Biochemist: The target is an NlpC/P60 domain-containing protein from Ligilactobacillus equi: MDTASLLAYAQNFIGTPYQWGGSTPAGFDCSGFTQYVFSHFGKNIGRTTYQQQYAGTRISVDQAQPGDLLFWGDSPYHVAIYLGNGQYISAPTYGQTVSIQSMAYYYPSFAVRVN

The starting minibinder is: QSKEEKEFDKLFENYFKKAEELKKKGKFREEFQKLMTEFSKEVIKKYPKLLNKYLKEIHYLEEKFMGRR

Backbone model:
């Protein structure tokens, strides 16, 4: 899987509204967005943040590389795709849209490398 | 606990009560989505530095009223 292509594909959905239970470009929640992106590249990571934490190798945030999944919480409640340089793309929450955000306020709890 | 965190907790309680009332009325998922959008807008406007706390707390509301995502 080509990481650059995955990240470019993810960014095509910037502006898509947040919707609980959403897993299509009509609206995404956080894990629906990551699921949709990875499924395009033949990776089945699961539907929920809980399932997605097991989609690969768990690594520390300071070892994360572009294309890794980022998780918040030990029983994770949020997931995003790392872009590198302290930035990530996610479907963030109600009233917002898929966007690029910074770790500037709080780091994620851990990362997962899919595969 | 900071003043902002106390104000957030009160805001959360108010939205929690509103969600309970929607549940009693047998509301569609769309109405819950609208309520949480109102909550989100208020938090972003008033308490932008509490994003991590907000994301954690909204997850609790989602699980309670909608199910795990």
């Amino acid at each position: 899987m080509d990481t650059a292509s995955l990240l470019a594909y993810a960014q095509n959905f910037i502006g898509t509204p947040y919707q609980w239970g959403g897993s299509t470009p009509a609206g995404f929640d956080c894990s629906g967005f990551t699921q949709y992106v990875f499924s395009h590249f033949g990776k089945n990571i699961g539907r929920t943040t809980y399932q997605q934490q097991y989609a690969g190798t768990r690594i520390s945030v300071d070892q994360a590389q572009p294309g890794d999944l980022l998780f918040w919480g030990d029983s994770p409640y949020h997931v995003a795709i790392y872009l590198g340089n302290g930035q990530y793309i996610s479907a963030p929450t109600y009233g917002q849209t898929v966007s690029i955000q910074s770790m500037a306020y709080y780091y994620p709890s851990f990362a997962v490398r899919v595969n | 606990q900071s003043k902002e965190e106390k104000e957030f907790d009160k805001l959360f309680e108010n939205y929690f009560k509103k969600a309970e009332e929607l549940k009693k009325k047998g509301k569609f998922r769309e109405e819950f989505q609208k309520l949480m959008t109102e909550f989100s807008k208020e938090v972003i406007k008033k308490y932008p530095k509490l994003l991590n706390k907000y994301l954690k707390e909204i997850h609790y509301l989602e699980e309670k009223f909608m199910g795990r995502r």

Structural biologist: All structures and binding effects here are predicted, not measured.

Biochemist: The first mutant carries R29->K, Y54->G, L55->V and K56->R. Binder R29 lies against target W20, Y54 hydrogen-bonds to target T93, and L55 and K56 touch target Y77. Keep, cut, or indifferent?

Structural biologist: Cut; predicted binding worsens. K29 and R56 retain their partners, V55 shifts to target T93 and Y106, and G54 loses contact. Removing the tyrosine's hydrogen bond may contribute.

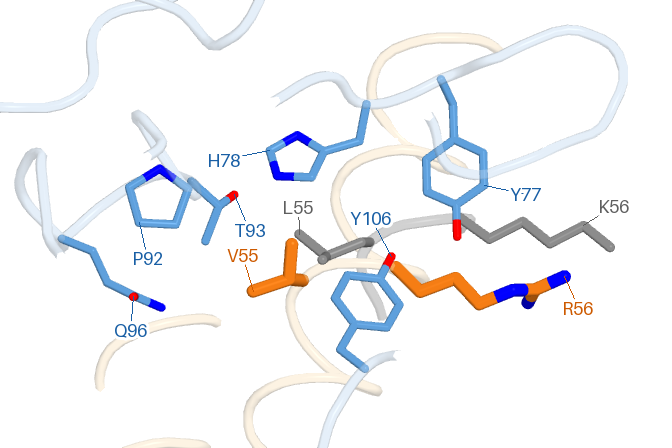
L55->V and K56->R near target Y77, T93 and Y106, with old side chains gray, new ones orange and target residues blue. Throughout, dashed lines are the polar contacts of just the one model drawn; the text counts only contacts that most of the models share.

Biochemist: Next are Q33->L, T37->W, L55->Y and I58->V. Q33 hydrogen-bonds to the target backbone at Y18 and W20, T37 grazes target G95, L55 meets target Y77, and I58 target Y94. What happens to binding?

Structural biologist: It is predicted to become much weaker. Y55 gains contacts, but leucine cannot make Q33's hydrogen bonds, and binder E62 and R69 lose theirs to target Y18. Extra packing apparently fails to compensate.

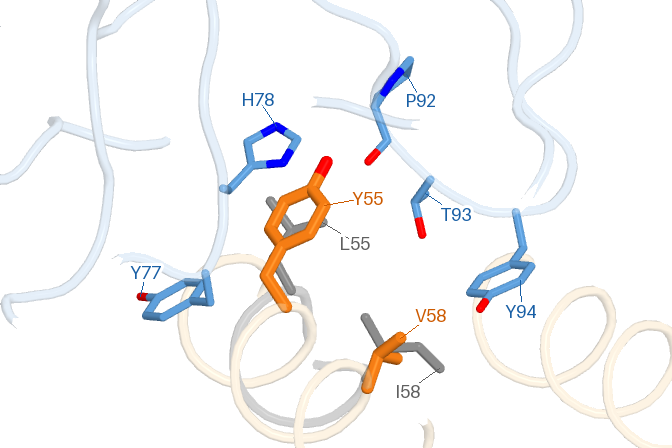
L55->Y and I58->V beside target Y77, H78, P92, T93 and Y94.

Biochemist: L51, in the binder's third helix, has no steady target contact. Is L51->M predicted to bind better?

Structural biologist: Yes, and it becomes the reference. M51 reaches target Y106, probably because methionine is longer and more flexible, though binder R29 leaves target W20.

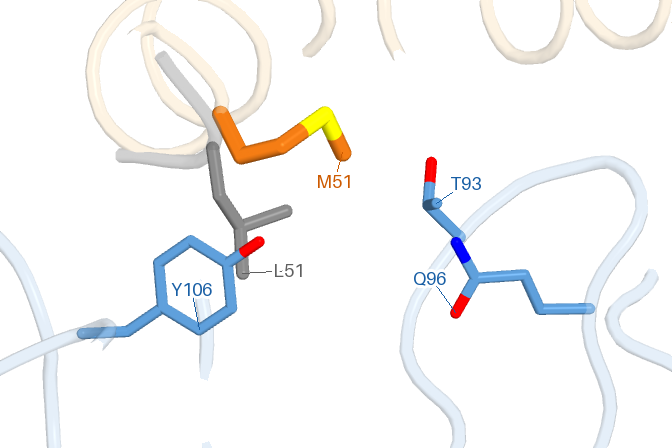
L51->M with target T93, Q96 and Y106.

Biochemist: R68, in the binder's tail, rests on target T48 and Y50. Your call on R68->Y?

Structural biologist: Indifferent; predicted binding is about flat, so R68 stays. Y68 only brushes the target, while binder G67 gains a backbone hydrogen bond to target W20, perhaps offsetting the loss.

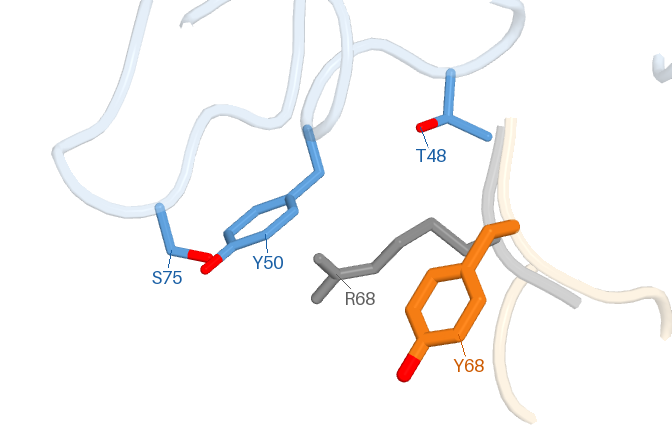
R68->Y near target T48, Y50 and S75.

Biochemist: Now A19->V, Q33->H, S40->T and R69->Q. A19 makes no steady contact, Q33 bonds to the target backbone at Y18 and W20, S40 to it at Y94, and R69 to target Y18, T49 and Y77. What follows?

Structural biologist: Modelled binding strengthens, making this the reference. H33 retains packing against target Y94, T40 keeps the hydrogen bond, and Q69 sits against target W20, G21 and D29, its backbone bonding to S31 and T49. Binder R29, F32 and T37 also gain contacts. Closer packing may explain it, but no single change can be credited.

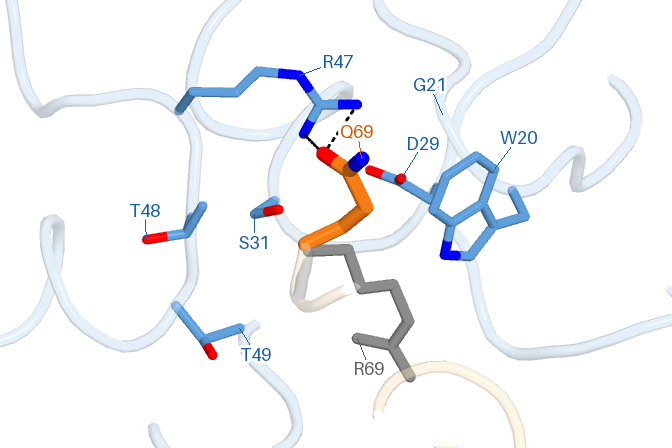
R69->Q among target W20, G21, D29, S31 and T49.

Biochemist: R29 touches target W20, and I58 target Y94. Does R29->N with I58->H make a better binder?

Structural biologist: No, it is predicted to be far worse, with no reliable binding pose. Shortening one side chain and making the other polar may weaken packing against both rings.

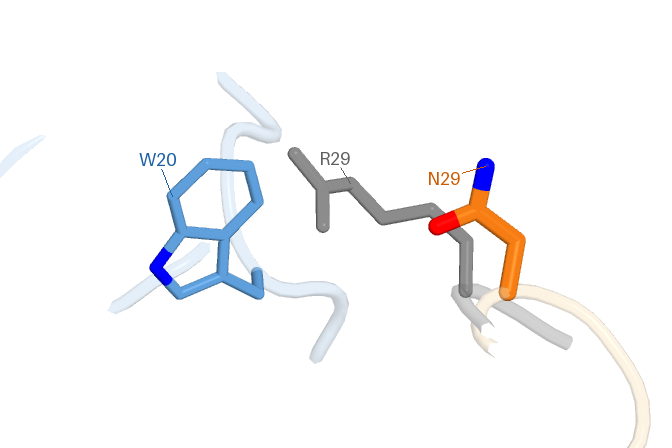
R29->N beside target W20, overlaid on the earlier pose.

Biochemist: N52 leans on target Y106. Keep or cut N52->G?

Structural biologist: Indifferent; computed binding hardly moves, and the reference stands. Glycine only skims target Y77 and Y106, suggesting the asparagine contributes little.

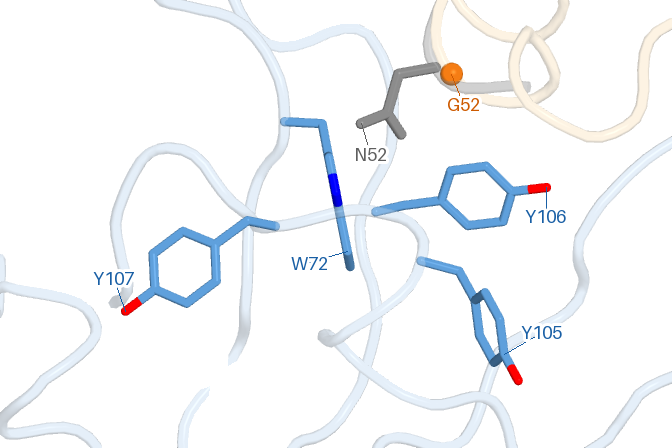
N52->G near target W72, Y105, Y106 and Y107.

Biochemist: Take T40->L, I44->F, N52->M and E62->F. T40 bonds to target Y94's backbone, I44 grazes target Q96, N52 meets target Y106, and E62 hydrogen-bonds to target Y18 and Y94. What is the effect?

Structural biologist: Predicted binding is much weaker, and the binder cannot be placed confidently. Greasy replacements at 40 and 62 cannot make those hydrogen bonds, and the added bulk may crowd the interface.

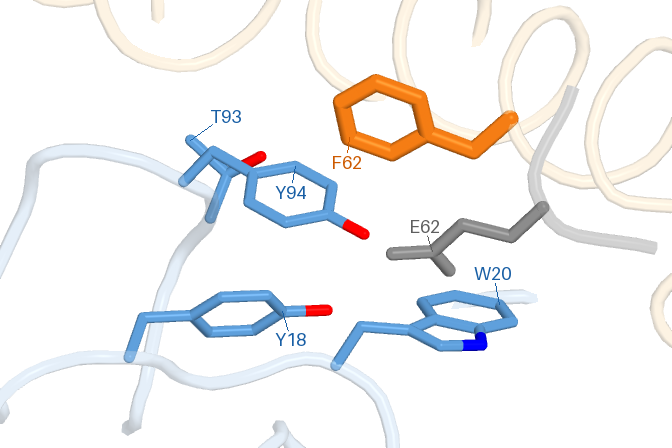
E62->F with target Y18, W20, T93 and Y94.

Biochemist: E62->I alone replaces that same glutamate, which also packs against target W20 and Y94. Is it better?

Structural biologist: No, predicted worse. I62 still touches target Y94 but loses W20 and both hydrogen bonds, and binder Y54 loses its bond to target T93. The target's two tyrosine hydroxyls probably favor a carboxylate partner.

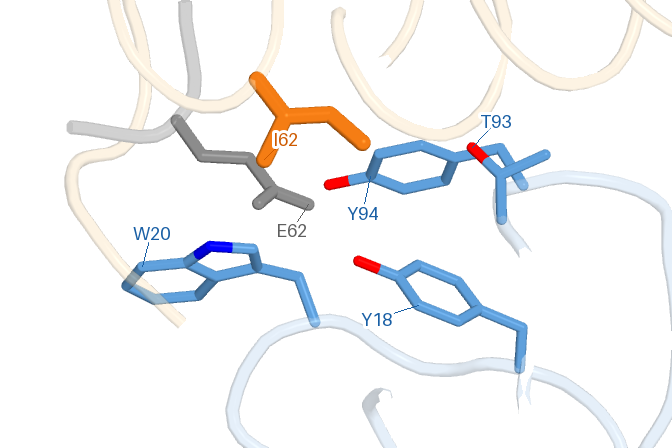
E62->I with target Y18, W20, T93 and Y94.

Biochemist: E21, in the binder's first helix, has no steady contact, while N52 touches target Y106. Your call on E21->K with N52->G?

Structural biologist: Keep; predicted binding improves, giving a new reference. Binder L55 replaces M51 against target Y106, and K21 makes no steady contact. N52->G alone is neutral, so the charge reversal seems to matter, perhaps in combination, but the contacts don't explain how.

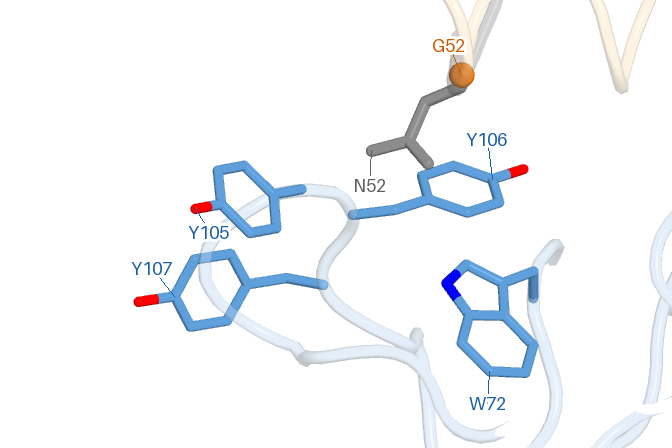
N52->G beside target W72, Y105, Y106 and Y107.

Biochemist: What about R29->E, I44->R, I58->V and R68->Y? R29 touches target W20, I44 grazes target Q96, I58 meets target Y94, and R68 now bonds to target P76's backbone.

Structural biologist: Computed binding becomes much weaker. R44 reaches target Q96 and V58 keeps Y94, but E29 and Y68 scarcely touch target W20, and binder G67 loses its bond there. A looser hold on that tryptophan is a plausible cause.

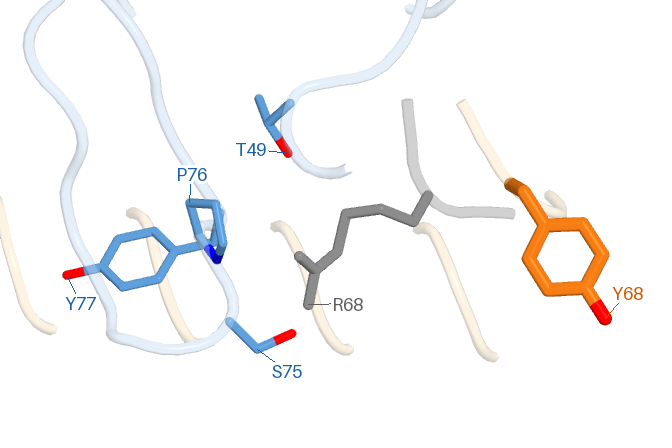
R68->Y near target T49, S75, P76 and Y77.

Biochemist: Consider M36->W, L55->N, E62->Y and Q69->W. M36 contacts target Y94, L55 target T93 and Y106, E62 both target Y18 and Y94, and Q69 the target's W20 loop. A better binder?

Structural biologist: No, predicted far worse, without a dependable pose. The large rings may not fit, and the glutamate's hydrogen bonds are probably missed.

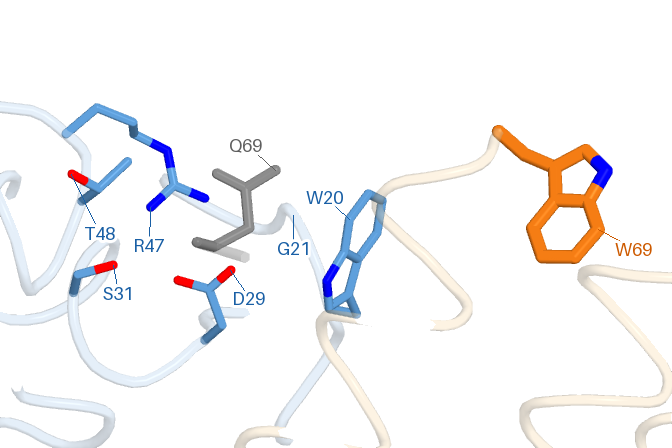
Q69->W overlaid on the earlier pose near target W20, G21 and D29.

Biochemist: Next come I44->T, L55->F, E62->I and M66->P. I44 skims target Q96, L55 meets target T93 and Y106, E62 bonds to target Y18 and Y94, and M66 lies on target W20. Keep or cut?

Structural biologist: Cut; predicted binding falls sharply, and no convincing pose emerges. E62->I is already unfavorable alone, and proline may distort the end of the third helix.

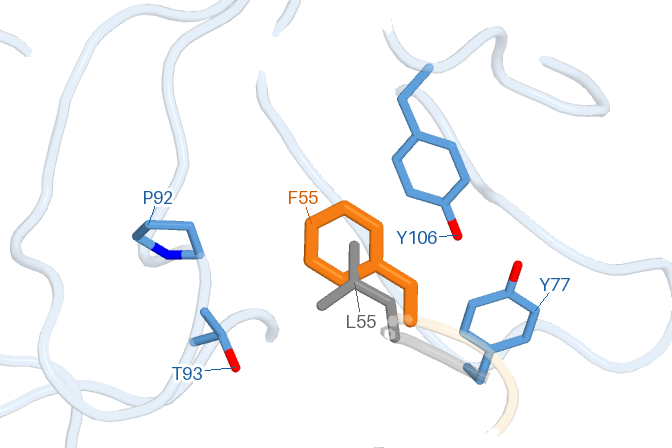
L55->F overlaid on the earlier pose near target Y77, P92, T93 and Y106.

Biochemist: R29 and M66 both rest on target W20. What do R29->W and M66->Y do?

Structural biologist: They greatly weaken modelled binding. Both rings touch that tryptophan, yet binder G67 loses its bond to it, H59 its bond to target Y77, and Q69 its contact with target D29. Rigid bulk may displace the binder's tail.

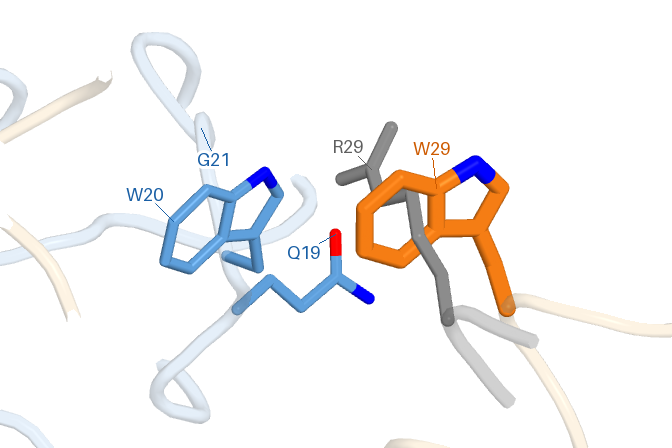
R29->W beside target Q19, W20 and G21.

Biochemist: H33 packs against target Y94, and Y54 hydrogen-bonds to target T93. Is H33->V with Y54->N better?

Structural biologist: No, predicted far worse. V33 still touches target Y94, but N54 hardly reaches T93, and binder T40 and E62 lose bonds to target Y94 and Y18, respectively. The smaller side chains may let the helices shift.

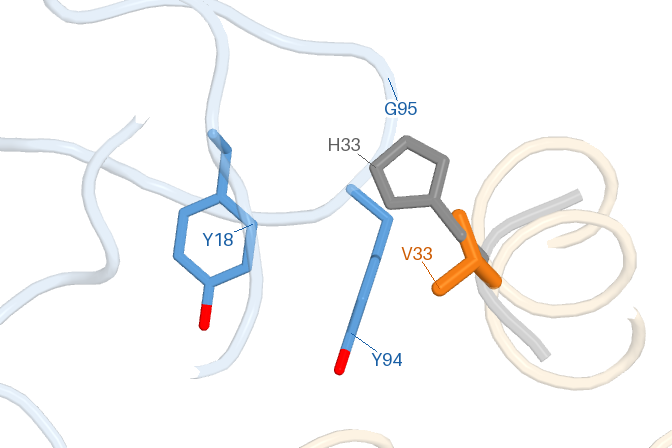
H33->V with target Y18, Y94 and G95.

Biochemist: And your call on H33->N alone, at that same contact with target Y94?

Structural biologist: Cut; predicted binding worsens greatly. N33 barely reaches the tyrosine. Binder Q69 gains a bond to target R47, but H59 and G67 lose theirs to target Y77 and W20. Histidine's ring probably provides packing that a small amide cannot.

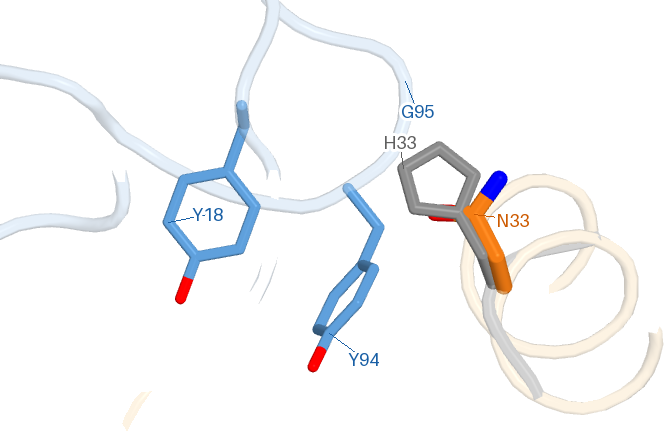
H33->N with target Y18, Y94 and G95.

Biochemist: Now T40->K, K56->R, H59->R and E62->R. T40 and E62 hydrogen-bond to target Y94, K56 touches target Y77, and H59 bonds to that residue's backbone. What happens?

Structural biologist: Binding is expected to be much weaker, with no trustworthy pose. Long, positive side chains probably disrupt these close polar contacts, including the one where the charge reverses at 62.

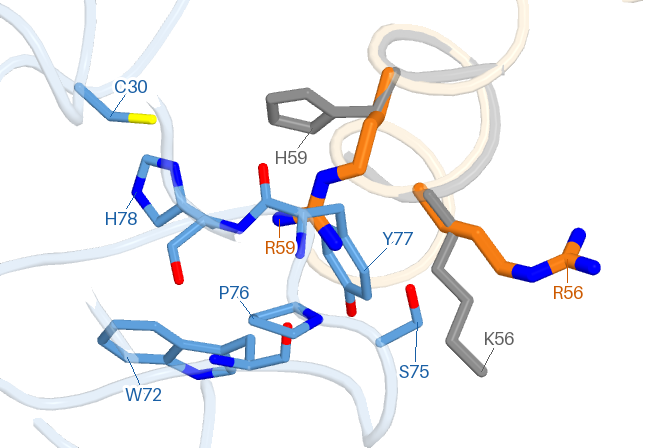
K56->R and H59->R overlaid on the earlier pose near target P76, Y77 and H78.

Biochemist: T40 bonds to target Y94's backbone, and Q69 lies against target W20, G21 and D29. Is T40->V with Q69->Y better?

Structural biologist: No, predicted comparable, so the reference stays. V40 trades its bond for packing against target T93, and binder Y54 loses its bond there. Y69 keeps the backbone bonds and adds target R47, which may compensate.

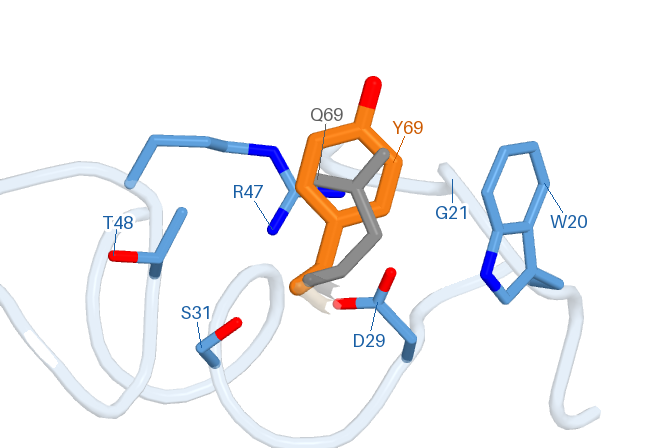
Q69->Y among target W20, G21, D29, S31 and R47.

Biochemist: Which design is best overall?

Structural biologist: The one carrying A19->V, E21->K, Q33->H, S40->T, L51->M, N52->G and R69->Q. It has a confidently modelled interface and is predicted to bind far better than the start: QSKEEKEFDKLFENYFKKVEKLKKKGKFREEFHKLMTEFTKEVIKKYPKLMGKYLKEIHYLEEKFMGRQ

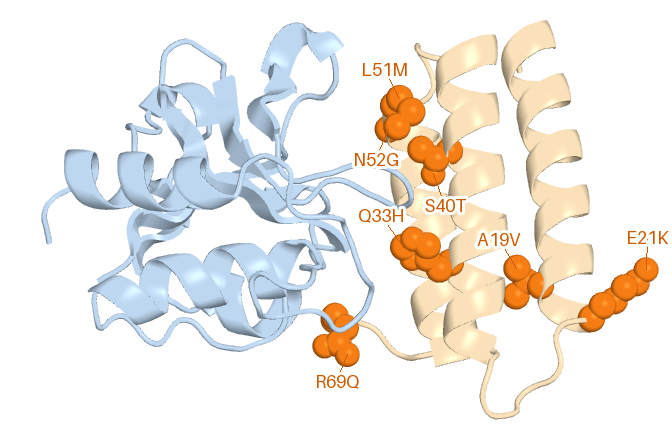
The final complex, with the target pale blue, the binder pale orange and changed side chains as orange spheres.

Biochemist: What does this target want from a binder?

Structural biologist: The predictions favor surrounding target Y94 with binder F32, H33, M36, T40 and I58, and offering glutamate at 62 to target Y18 and Y94. The histidine ring and that carboxylate have the clearest support. Binder Y54 and H59 supply hydrogen bonds to target T93 and Y77, while methionine at 51 is preferred to leucine. Flexible R29 and M66 suit target W20, and the binder's tail bonds largely through its backbone. Positions 52 and 68 tolerate some change, as do 40 and 69 together. The predictions discourage losing E62, shrinking H33 or Y54, and placing bulky rings at both 29 and 66, though evidence from combined changes is less certain.